# Mutating a nanobody against a DUF2808 protein

The starting design is a 120-residue nanobody that sits against the strands of its target, a DUF2808 domain-containing protein from Cyanobacteriota.

Target sequence: MGVSWLRSSLFFLSTLSIIMPSASAGERLDGTVFFEAAPRLEKVKTTFNEIHRRGATYYFTLTLPSDAGESLGELVITQRGGIDDIPLLLEETTAFVGTPNKKQESLSLANVSQSEDHRKITATFRQPIPPGTTMTLGLKPRKNPQYDGVYLFGITARPAGNITQDLYLGVRRLQFYDRSNDNDFRVAP

Starting design: EVQLVESGGGLVQAGGSLRLSCAASGFDFSKYDFDWYRQAPGKQRVVVASIVSTVFTIYSNSVKGRFTISRDNAKNTVYLQMNSLKPEDTAVYYCAALYTLTTEYGETYWGQGTQVTVSS

Predicted structure:
């Protein structure tokens, strides 16, 4: 009863510990890759907020937390609201570590596309962006919209991998103003 | 003192309904957009509904058609009406207040959460 049964039970307990792999590694047993902690939308801002304005950049800043469990492979930005669509100068798209005020190293883009209706933008990073990174994607419109008002952008993050689970991060707005009565006063939030 | 206080959670049978409330105080309610997030056990916190510029409502695919976000500016309160509840809706639900203006610094505020449990 005592010795062999107790030794066999101890070996089974060790084997059971080995059989229970961590499911918190950001990969399911079927190979699907997902974020364990969500990327956080920080800010969306524009350098120029006047309608019809050329030369604007729309900055989308997010933080990939250190416990995200996976690297960022792709961002999808969907215009969910606003009366105009906004054609982009896709070849002028930028990405970098940091914020617009504290730009650090550039991040290389493998591909940037915009749908036919201009409402869906997909940016694919050449190298996956590691956890613990704050990064900014800079989109350049051909010009700002022709109508003033609120323009809504939904953001979805895709982890790097073959089979991935997307994560919707939420919506942010940009607001554009008509300068017909421009008196140098910037509209405060 | 800034506060977001969620209420209205509880235990409900599948197919039932709940209405969550998020009472806000200590800041200018009119300067904020609002999200509802949820976090199921062992899962990441995810956004399920947003109300932006008082009238635009956006939903995750998992809740679209079943959940409705709204706000009452007179009561400084945000609501989440949850209909046709499913066991997979079981989570802690969080209200978040998001500063809307880009020229002033503003913080994102979070509530403490309210538990929703949907039994099959």
């Amino acid at each position: 009863m005592g010795v062999s049964w107790l030794r066999s039970s101890l070996f089974f307990l060790s084997t059971l510990s080995i059989i229970m792999p961590s499911a918190s590694a950001g990969e399911r047993l079927d190979g699907t890759v997902f974020f364990e902690a969500a990327p956080r939308l920080e800010k969306v801002k524009t350098t120029f907020n006047e309608i019809h304005r050329r030369g604007a950049t729309y900055y989308f800043t997010l933080t990939l937390p250190s416990d995200a469990g996976e690297s960022l492979g792709e961002l999808v930005i969907t215009q969910r609201g606003g009366i105009d669509d906004i054609p982009l100068l896709l070849e002028e798209t930028t990405a970098f570590v940091g914020t617009p005020n504290k730009k650090q190293e550039s991040l290389s883009l493998a591909n940037v596309s915009q749908s036919e209706d201009h409402r869906k933008i997909t940016a694919t990073f050449r190298q996956p962006i590691p956890p613990g990174t704050t990064m900014t994607l800079g989109l350049k419109p051909r010009k700002n919209p022709q109508y003033d008002g609120v323009y809504l952008f939904g953001i979805t993050a895709r982890p790097a991998g073959n089979i991935t689970q997307d994560l919707y991060l939420g919506v942010r707005r940009l607001q554009f103003y008509d300068r017909s009565n421009d008196n140098d006063f910037r509209v405060a939030p | 003192e800034v506060q977001l206080v969620e209420s209205g959670g509880g235990l409900v049978q599948a197919g039932g309904s709940l209405r969550l409330s998020c009472a806000a105080s200590g800041f200018d309610f009119s300067k904020y957009d609002f999200d509802w997030y949820r976090q199921a056990p062992g899962k990441q916190r995810v956004v399920v509904a947003s109300i932006v510029s008082t009238v635009f409502t956006i939903y995750s695919n998992s809740v679209k058609g079943r959940f409705t976000i709204s706000r009452d500016n007179a009561k400084n309160t945000v609501y989440l009406q949850m209909n046709s509840l499913k066991p997979e809706d079981t989570a802690v639900y969080y209200c978040a207040a998001l500063y809307t203006l880009t020229t002033e610094y503003g913080e994102t505020y979070w509530g403490q959460g309210t538990q929703v449990t949907v039994s099959s």

Numbering runs sequentially along each chain, not by an antibody scheme. In CDR1, binder Asp33 forms a salt bridge with target Arg173, which CDR3 also touches through Thr100. The binder's CDR2 residues Val52, Ser53, Phe56 and Ile58 cover target Val150, Leu152, Val171 and Arg173, while the framework rests against target Leu167 and Tyr168.

Structures and binding changes alike are computed here, not measured. Each variant is built on the best design so far, called the baseline.

## Thr102Ile

The predicted effect of Thr102Ile on affinity is severely detrimental. This CDR3 threonine only grazes target Lys43, Val44 and Lys45, yet with isoleucine the binder cannot be placed reliably. The lost hydroxyl or added bulk may matter, but such light contacts do not explain the result.

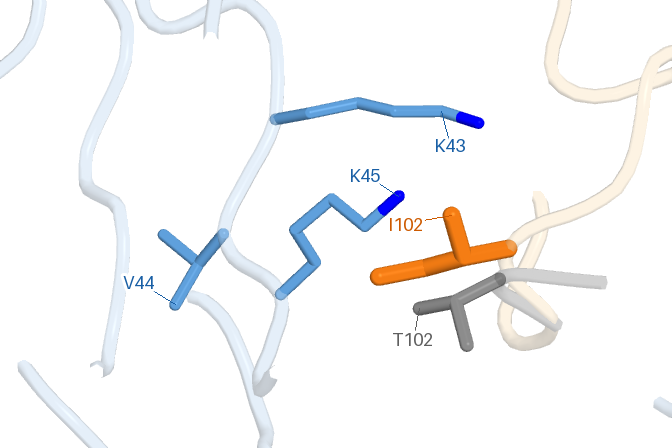
Thr102Ile laid onto the earlier pose, with the old side chain gray, the new one orange and target Lys43, Val44 and Lys45 blue. These views use one predicted model apiece and draw its polar contacts as dashes; only those that persist from model to model count as bonds in the text.

## Leu98Asn

Leu98Asn raises this binder's predicted affinity. The CDR3 leucine hardly reaches target Arg172, whereas asparagine lies against it and forms a hydrogen bond. An amide probably suits the charged guanidinium group better than a hydrocarbon does. Asn98 joins the baseline.

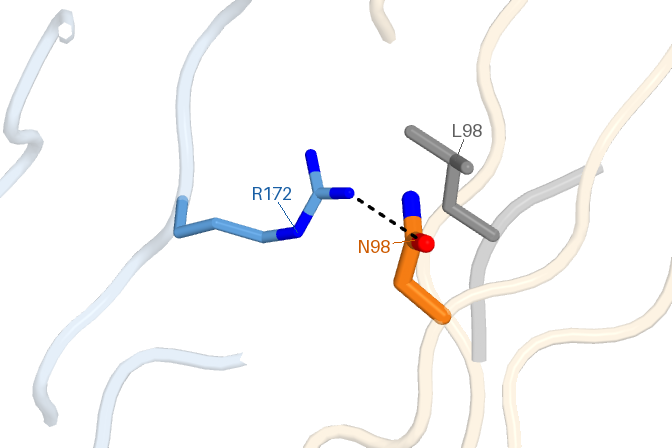
Leu98Asn beside target Arg172.

## Tyr105Asp

Predicted affinity for the Tyr105Asp variant goes up. The CDR3 tyrosine rests on target Lys43, Thr61 and Thr99; aspartate instead makes a salt bridge with target Lys45 and a hydrogen bond to target Asn101. This pairing apparently outweighs two losses: binder Ser53 leaves target Val150, and binder Leu101 loses its backbone hydrogen bond to target Lys43. Asp105 is carried forward.

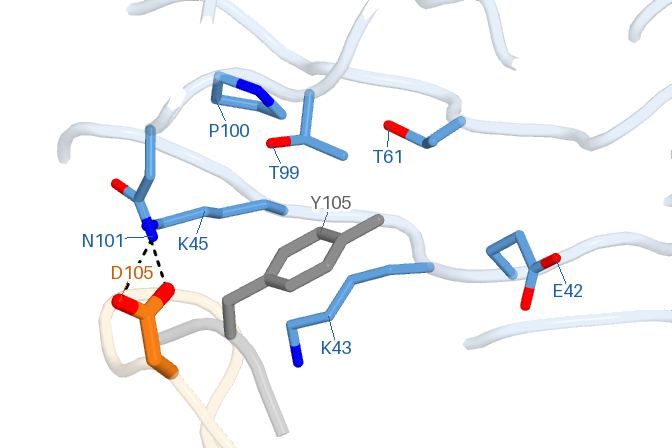
Tyr105Asp among target Lys43, Lys45, Thr61, Thr99 and Asn101.

## Asp35Ile

Set against the baseline, Asp35Ile is predicted to be a far weaker binder. In the baseline, this CDR1 aspartate forms a salt bridge with target Arg172, while isoleucine merely brushes target Val171 and Arg172. Losing the charge pair is the likely cost, despite new hydrogen bonds from binder Gly106 and Thr108 to target Lys43 and Glu42. Asp35 stays.

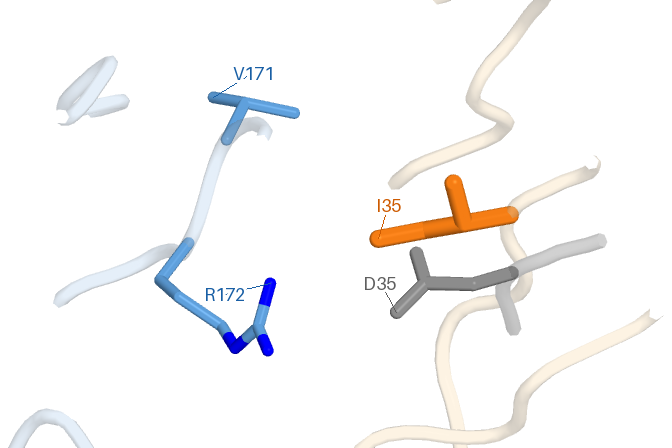
Asp35Ile near target Val171 and Arg172.

## Thr102Tyr

Swapped into the baseline, Thr102Tyr impairs predicted binding. The threonine now nestles against target Val44 and Leu174 and shares a backbone hydrogen bond with target Thr46. Tyrosine trades these for packing against target Thr46 and Asn49, with hydrogen bonds to Asn49 and the Gln175 backbone. The large ring may prevent the main chains from pairing. Thr102 stays.

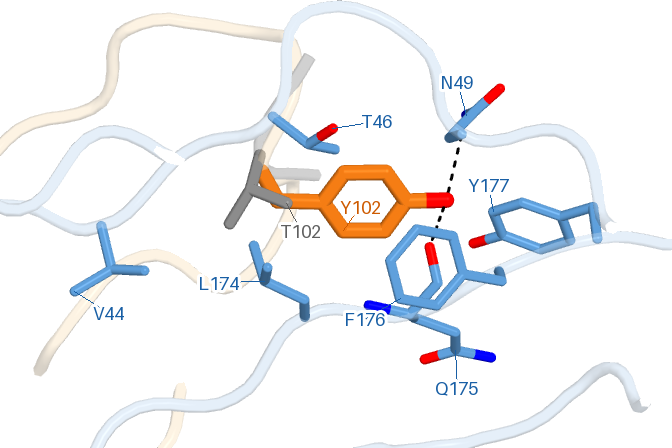
Thr102Tyr with target Val44, Thr46, Asn49, Leu174 and Gln175.

## Asp35Trp + Ser50Trp + Val52Arg + Asn98Phe

The expected effect of these mutations on affinity is strongly detrimental, and no dependable pose emerges. Aromatic rings replace two polar partners of target Arg172, tryptophan adds bulk at binder position 50 beside target Val171, and binder Arg52 brings positive charge toward target Arg173. Any of these could contribute, and none is kept.

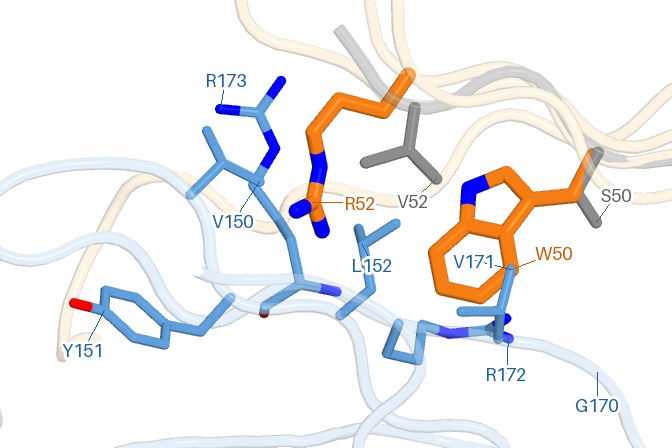
Val52Arg and Ser50Trp laid onto the earlier pose, near target Leu152, Val171, Arg172 and Arg173.

## Asp33Gln + Val52Leu + Ile58Met + Thr102Gln

This combination sharply lowers predicted affinity and leaves the binder's placement uncertain. It removes the charge facing target Arg173, reshapes the side chains over target Leu152 and Val171, and lengthens the one beside target Thr46. Their effects cannot be separated, and the baseline stands.

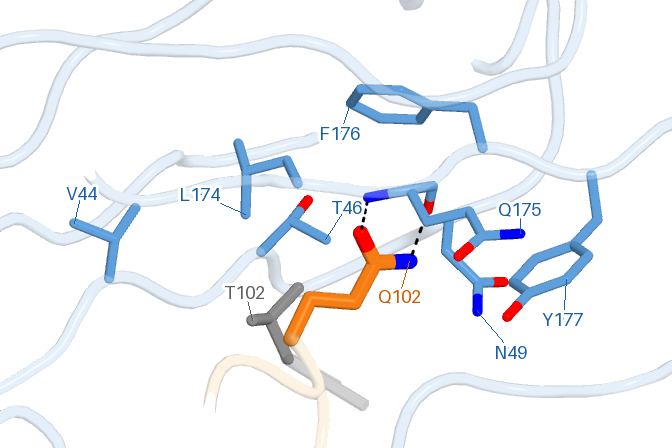
Thr102Gln with target Val44, Thr46, Asn49 and Leu174.

## Asp33Glu + Asp35Ala + Thr102Val + Glu104Asp

Predicted affinity for this variant goes down steeply, with no trustworthy pose. Alanine cannot keep the salt bridge to target Arg172, glutamate lengthens the acid facing target Arg173, and valine removes the hydroxyl at binder position 102. Binder Glu104, shortened here, only skims target Lys43 in the baseline. Disturbed charge pairing is one plausible cause, and the set is dropped.

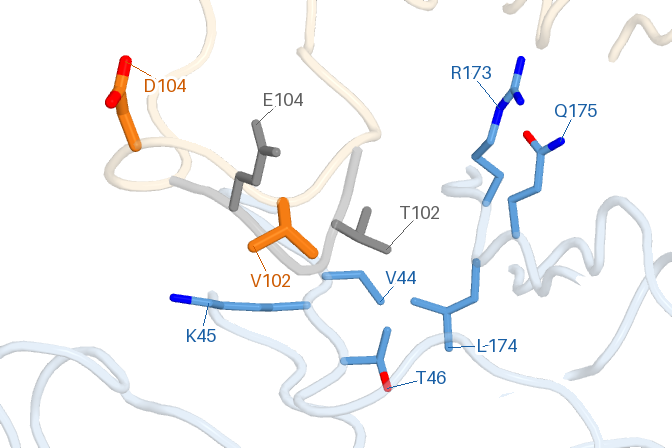
Thr102Val and Glu104Asp laid onto the earlier pose, near target Val44, Lys45, Thr46 and Leu174.

## Asp33Ser + Ser50Lys + Phe56Tyr + Gly106Thr

Compared with the baseline, this variant is modelled as a much weaker binder, and its position is unresolved. It removes the acid paired with target Arg173 and adds a lysine near an already basic strand, probably a poor electrostatic match. It also adds a hydroxyl to the ring over target Val150 and Leu152 and replaces a flexible CDR3 glycine. Nothing is carried forward.

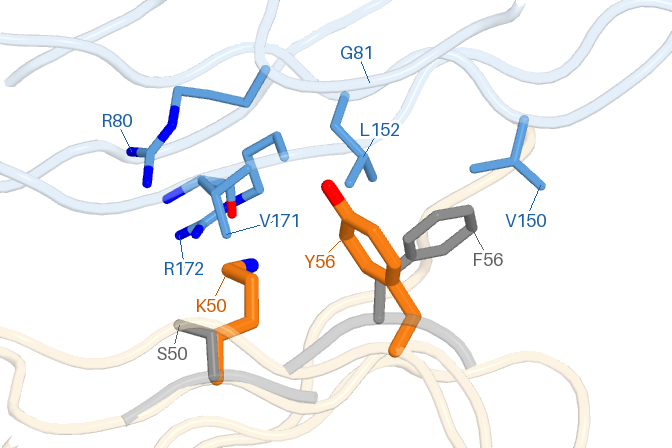
Phe56Tyr and Ser50Lys laid onto the earlier pose, near target Val150, Leu152, Val171 and Arg172.

## Ser50Gln + Phe56Leu + Ile58Tyr + Leu101Asp

Introduced together, these mutations impair predicted binding. Binder Gln50 gains a hydrogen bond to the backbone of target Val171, and binder Tyr58 extends to target Arg80 and Leu152. However, binder Leu56 loses the phenylalanine's contact with target Val150, and binder Asp101 remains scarcely engaged. The contacts single out no cause, and the baseline stands.

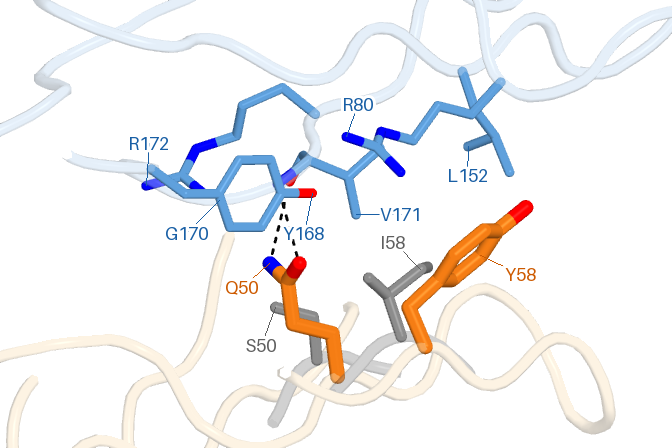
Ile58Tyr and Ser50Gln with target Arg80, Leu152, Gly170 and Val171.

## Asp35Tyr + Asn98Asp + Thr100Glu + Thr102Tyr

The computed effect on affinity is heavily detrimental, and no convincing pose is found. Two acids arrive near target Arg172 and Arg173, but binder Asp35 is removed and Thr102Tyr, unfavorable alone, returns. Nearby negative charge seems unable to make up for those changes, and the set is discarded.

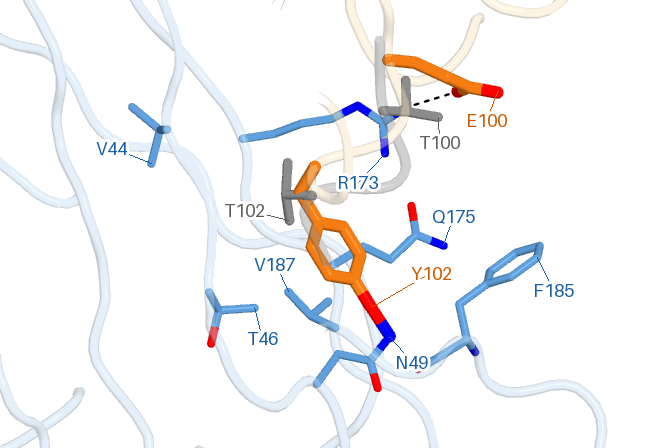
Thr102Tyr and Thr100Glu with target Thr46, Asn49, Arg173 and Gln175.

## Val52Thr + Phe56Ser + Glu104Gly + Gly106Leu

These mutations greatly lower predicted affinity, and the binder adopts a different pose. Its Thr52 only brushes target Val171 and its Ser56 makes no lasting contact, so both leave target Leu152. In CDR3, the Gly104 backbone hydrogen-bonds to target Thr78, and binder Leu106 leans on target Thr78 and Arg80. Loss of the hydrophobic CDR2 contacts may drive the shift. The baseline is retained.

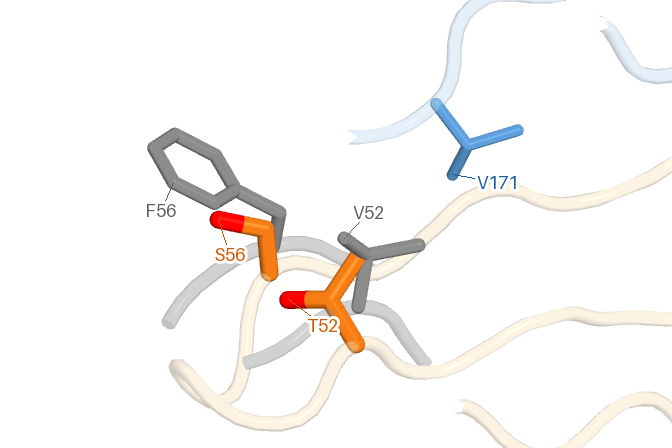
Val52Thr and Phe56Ser near target Val171, with the old binder laid onto the new pose.

## Thr102Asp

Predicted affinity for the Thr102Asp variant stays about the same. Aspartate preserves the backbone pairing with target Thr46 and the contact with target Leu174, and it leaves target Val44 while gaining a hydrogen bond to the Gln175 backbone. Taken with isoleucine and tyrosine, this suggests that the position prefers small polar side chains. The baseline keeps threonine.

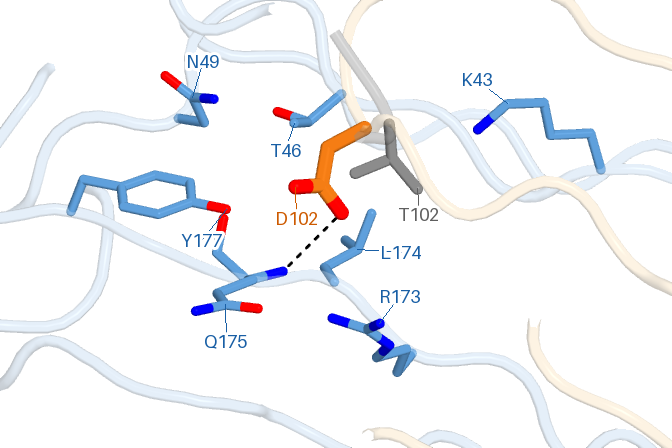
Thr102Asp with target Thr46, Leu174 and Gln175.

## Val52Ile + Ser53Asp + Ile58Asp + Thr100Val

Set against the baseline, this variant is predicted to be a stronger binder. Its Ile52 keeps target Leu152 and Arg173 and also reaches Val171 and Arg172. Binder Asp53 forms a salt bridge with target Arg173, which serine hardly touches, and meets target Val150. Binder Asp58 stays against target Val171 while adding a salt bridge to target Arg80 and a hydrogen bond to target Tyr168. Binder Val100 lies on target Arg173 as threonine does.

New charge pairs and fuller packing probably help, although no mutation can be credited alone. All four join the baseline.

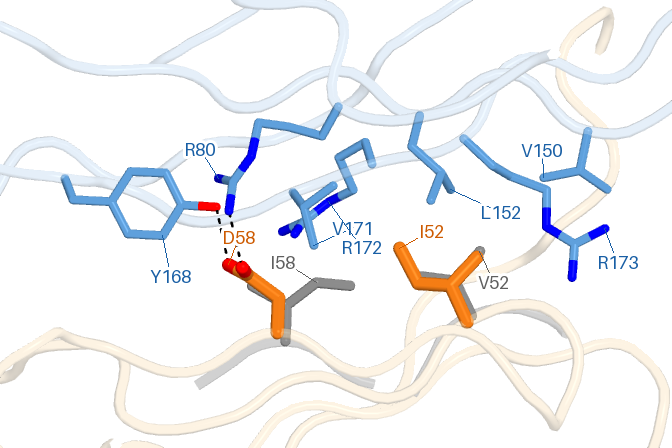
Val52Ile and Ile58Asp with target Arg80, Leu152, Tyr168, Val171 and Arg173.

## Asp33Glu

Swapped into the baseline, Asp33Glu severely impairs predicted binding. The salt bridge to target Arg173 survives, and binder Val47 gains a contact with target Leu169. However, binder Ile52 loses its packing against target Arg172, as does binder Asp53 against target Val150 and Arg173. The extra methylene may preserve the charge pair at the expense of the neighboring CDR2 fit. Asp33 stays.

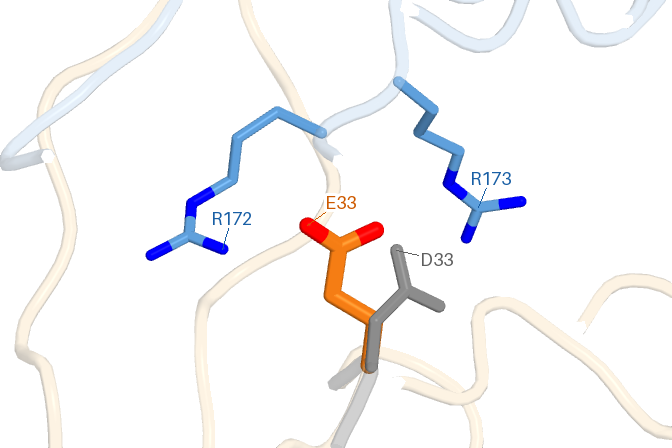
Asp33Glu beside target Arg172 and Arg173.

## The resulting design

The best design carries Val52Ile + Ser53Asp + Ile58Asp + Leu98Asn + Thr100Val + Tyr105Asp and is predicted to bind far better than the start, with a confidently modelled interface.

Final design: EVQLVESGGGLVQAGGSLRLSCAASGFDFSKYDFDWYRQAPGKQRVVVASIIDTVFTDYSNSVKGRFTISRDNAKNTVYLQMNSLKPEDTAVYYCAANYVLTTEDGETYWGQGTQVTVSS

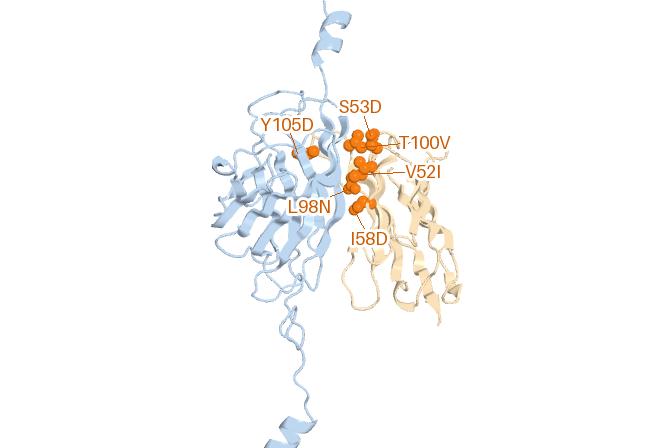
The final complex, with the target pale blue, the binder pale orange and side chains that differ from the start as orange spheres.

## What this target wants from a binder

The predictions favor short acids placed against the target's basic residues: binder Asp33 and Asp53 at Arg173, binder Asp35 at Arg172, binder Asp58 at Arg80, and binder Asp105 at Lys45. They also favor a small amide at binder position 98, facing target Arg172. Hydrophobic binder residues at 52 and 56 cover target Leu152, and a small polar residue at 102 pairs its backbone with target Thr46. The evidence for positions 52, 53, 56 and 58 comes only from combined mutations.

On the binder, the predictions argue against lengthening Asp33, removing the charge of Asp35, or putting a bulky or hydrophobic residue at 102. More tentatively, they discourage adding positive charge to CDR2 or making positions 52 and 56 small and polar.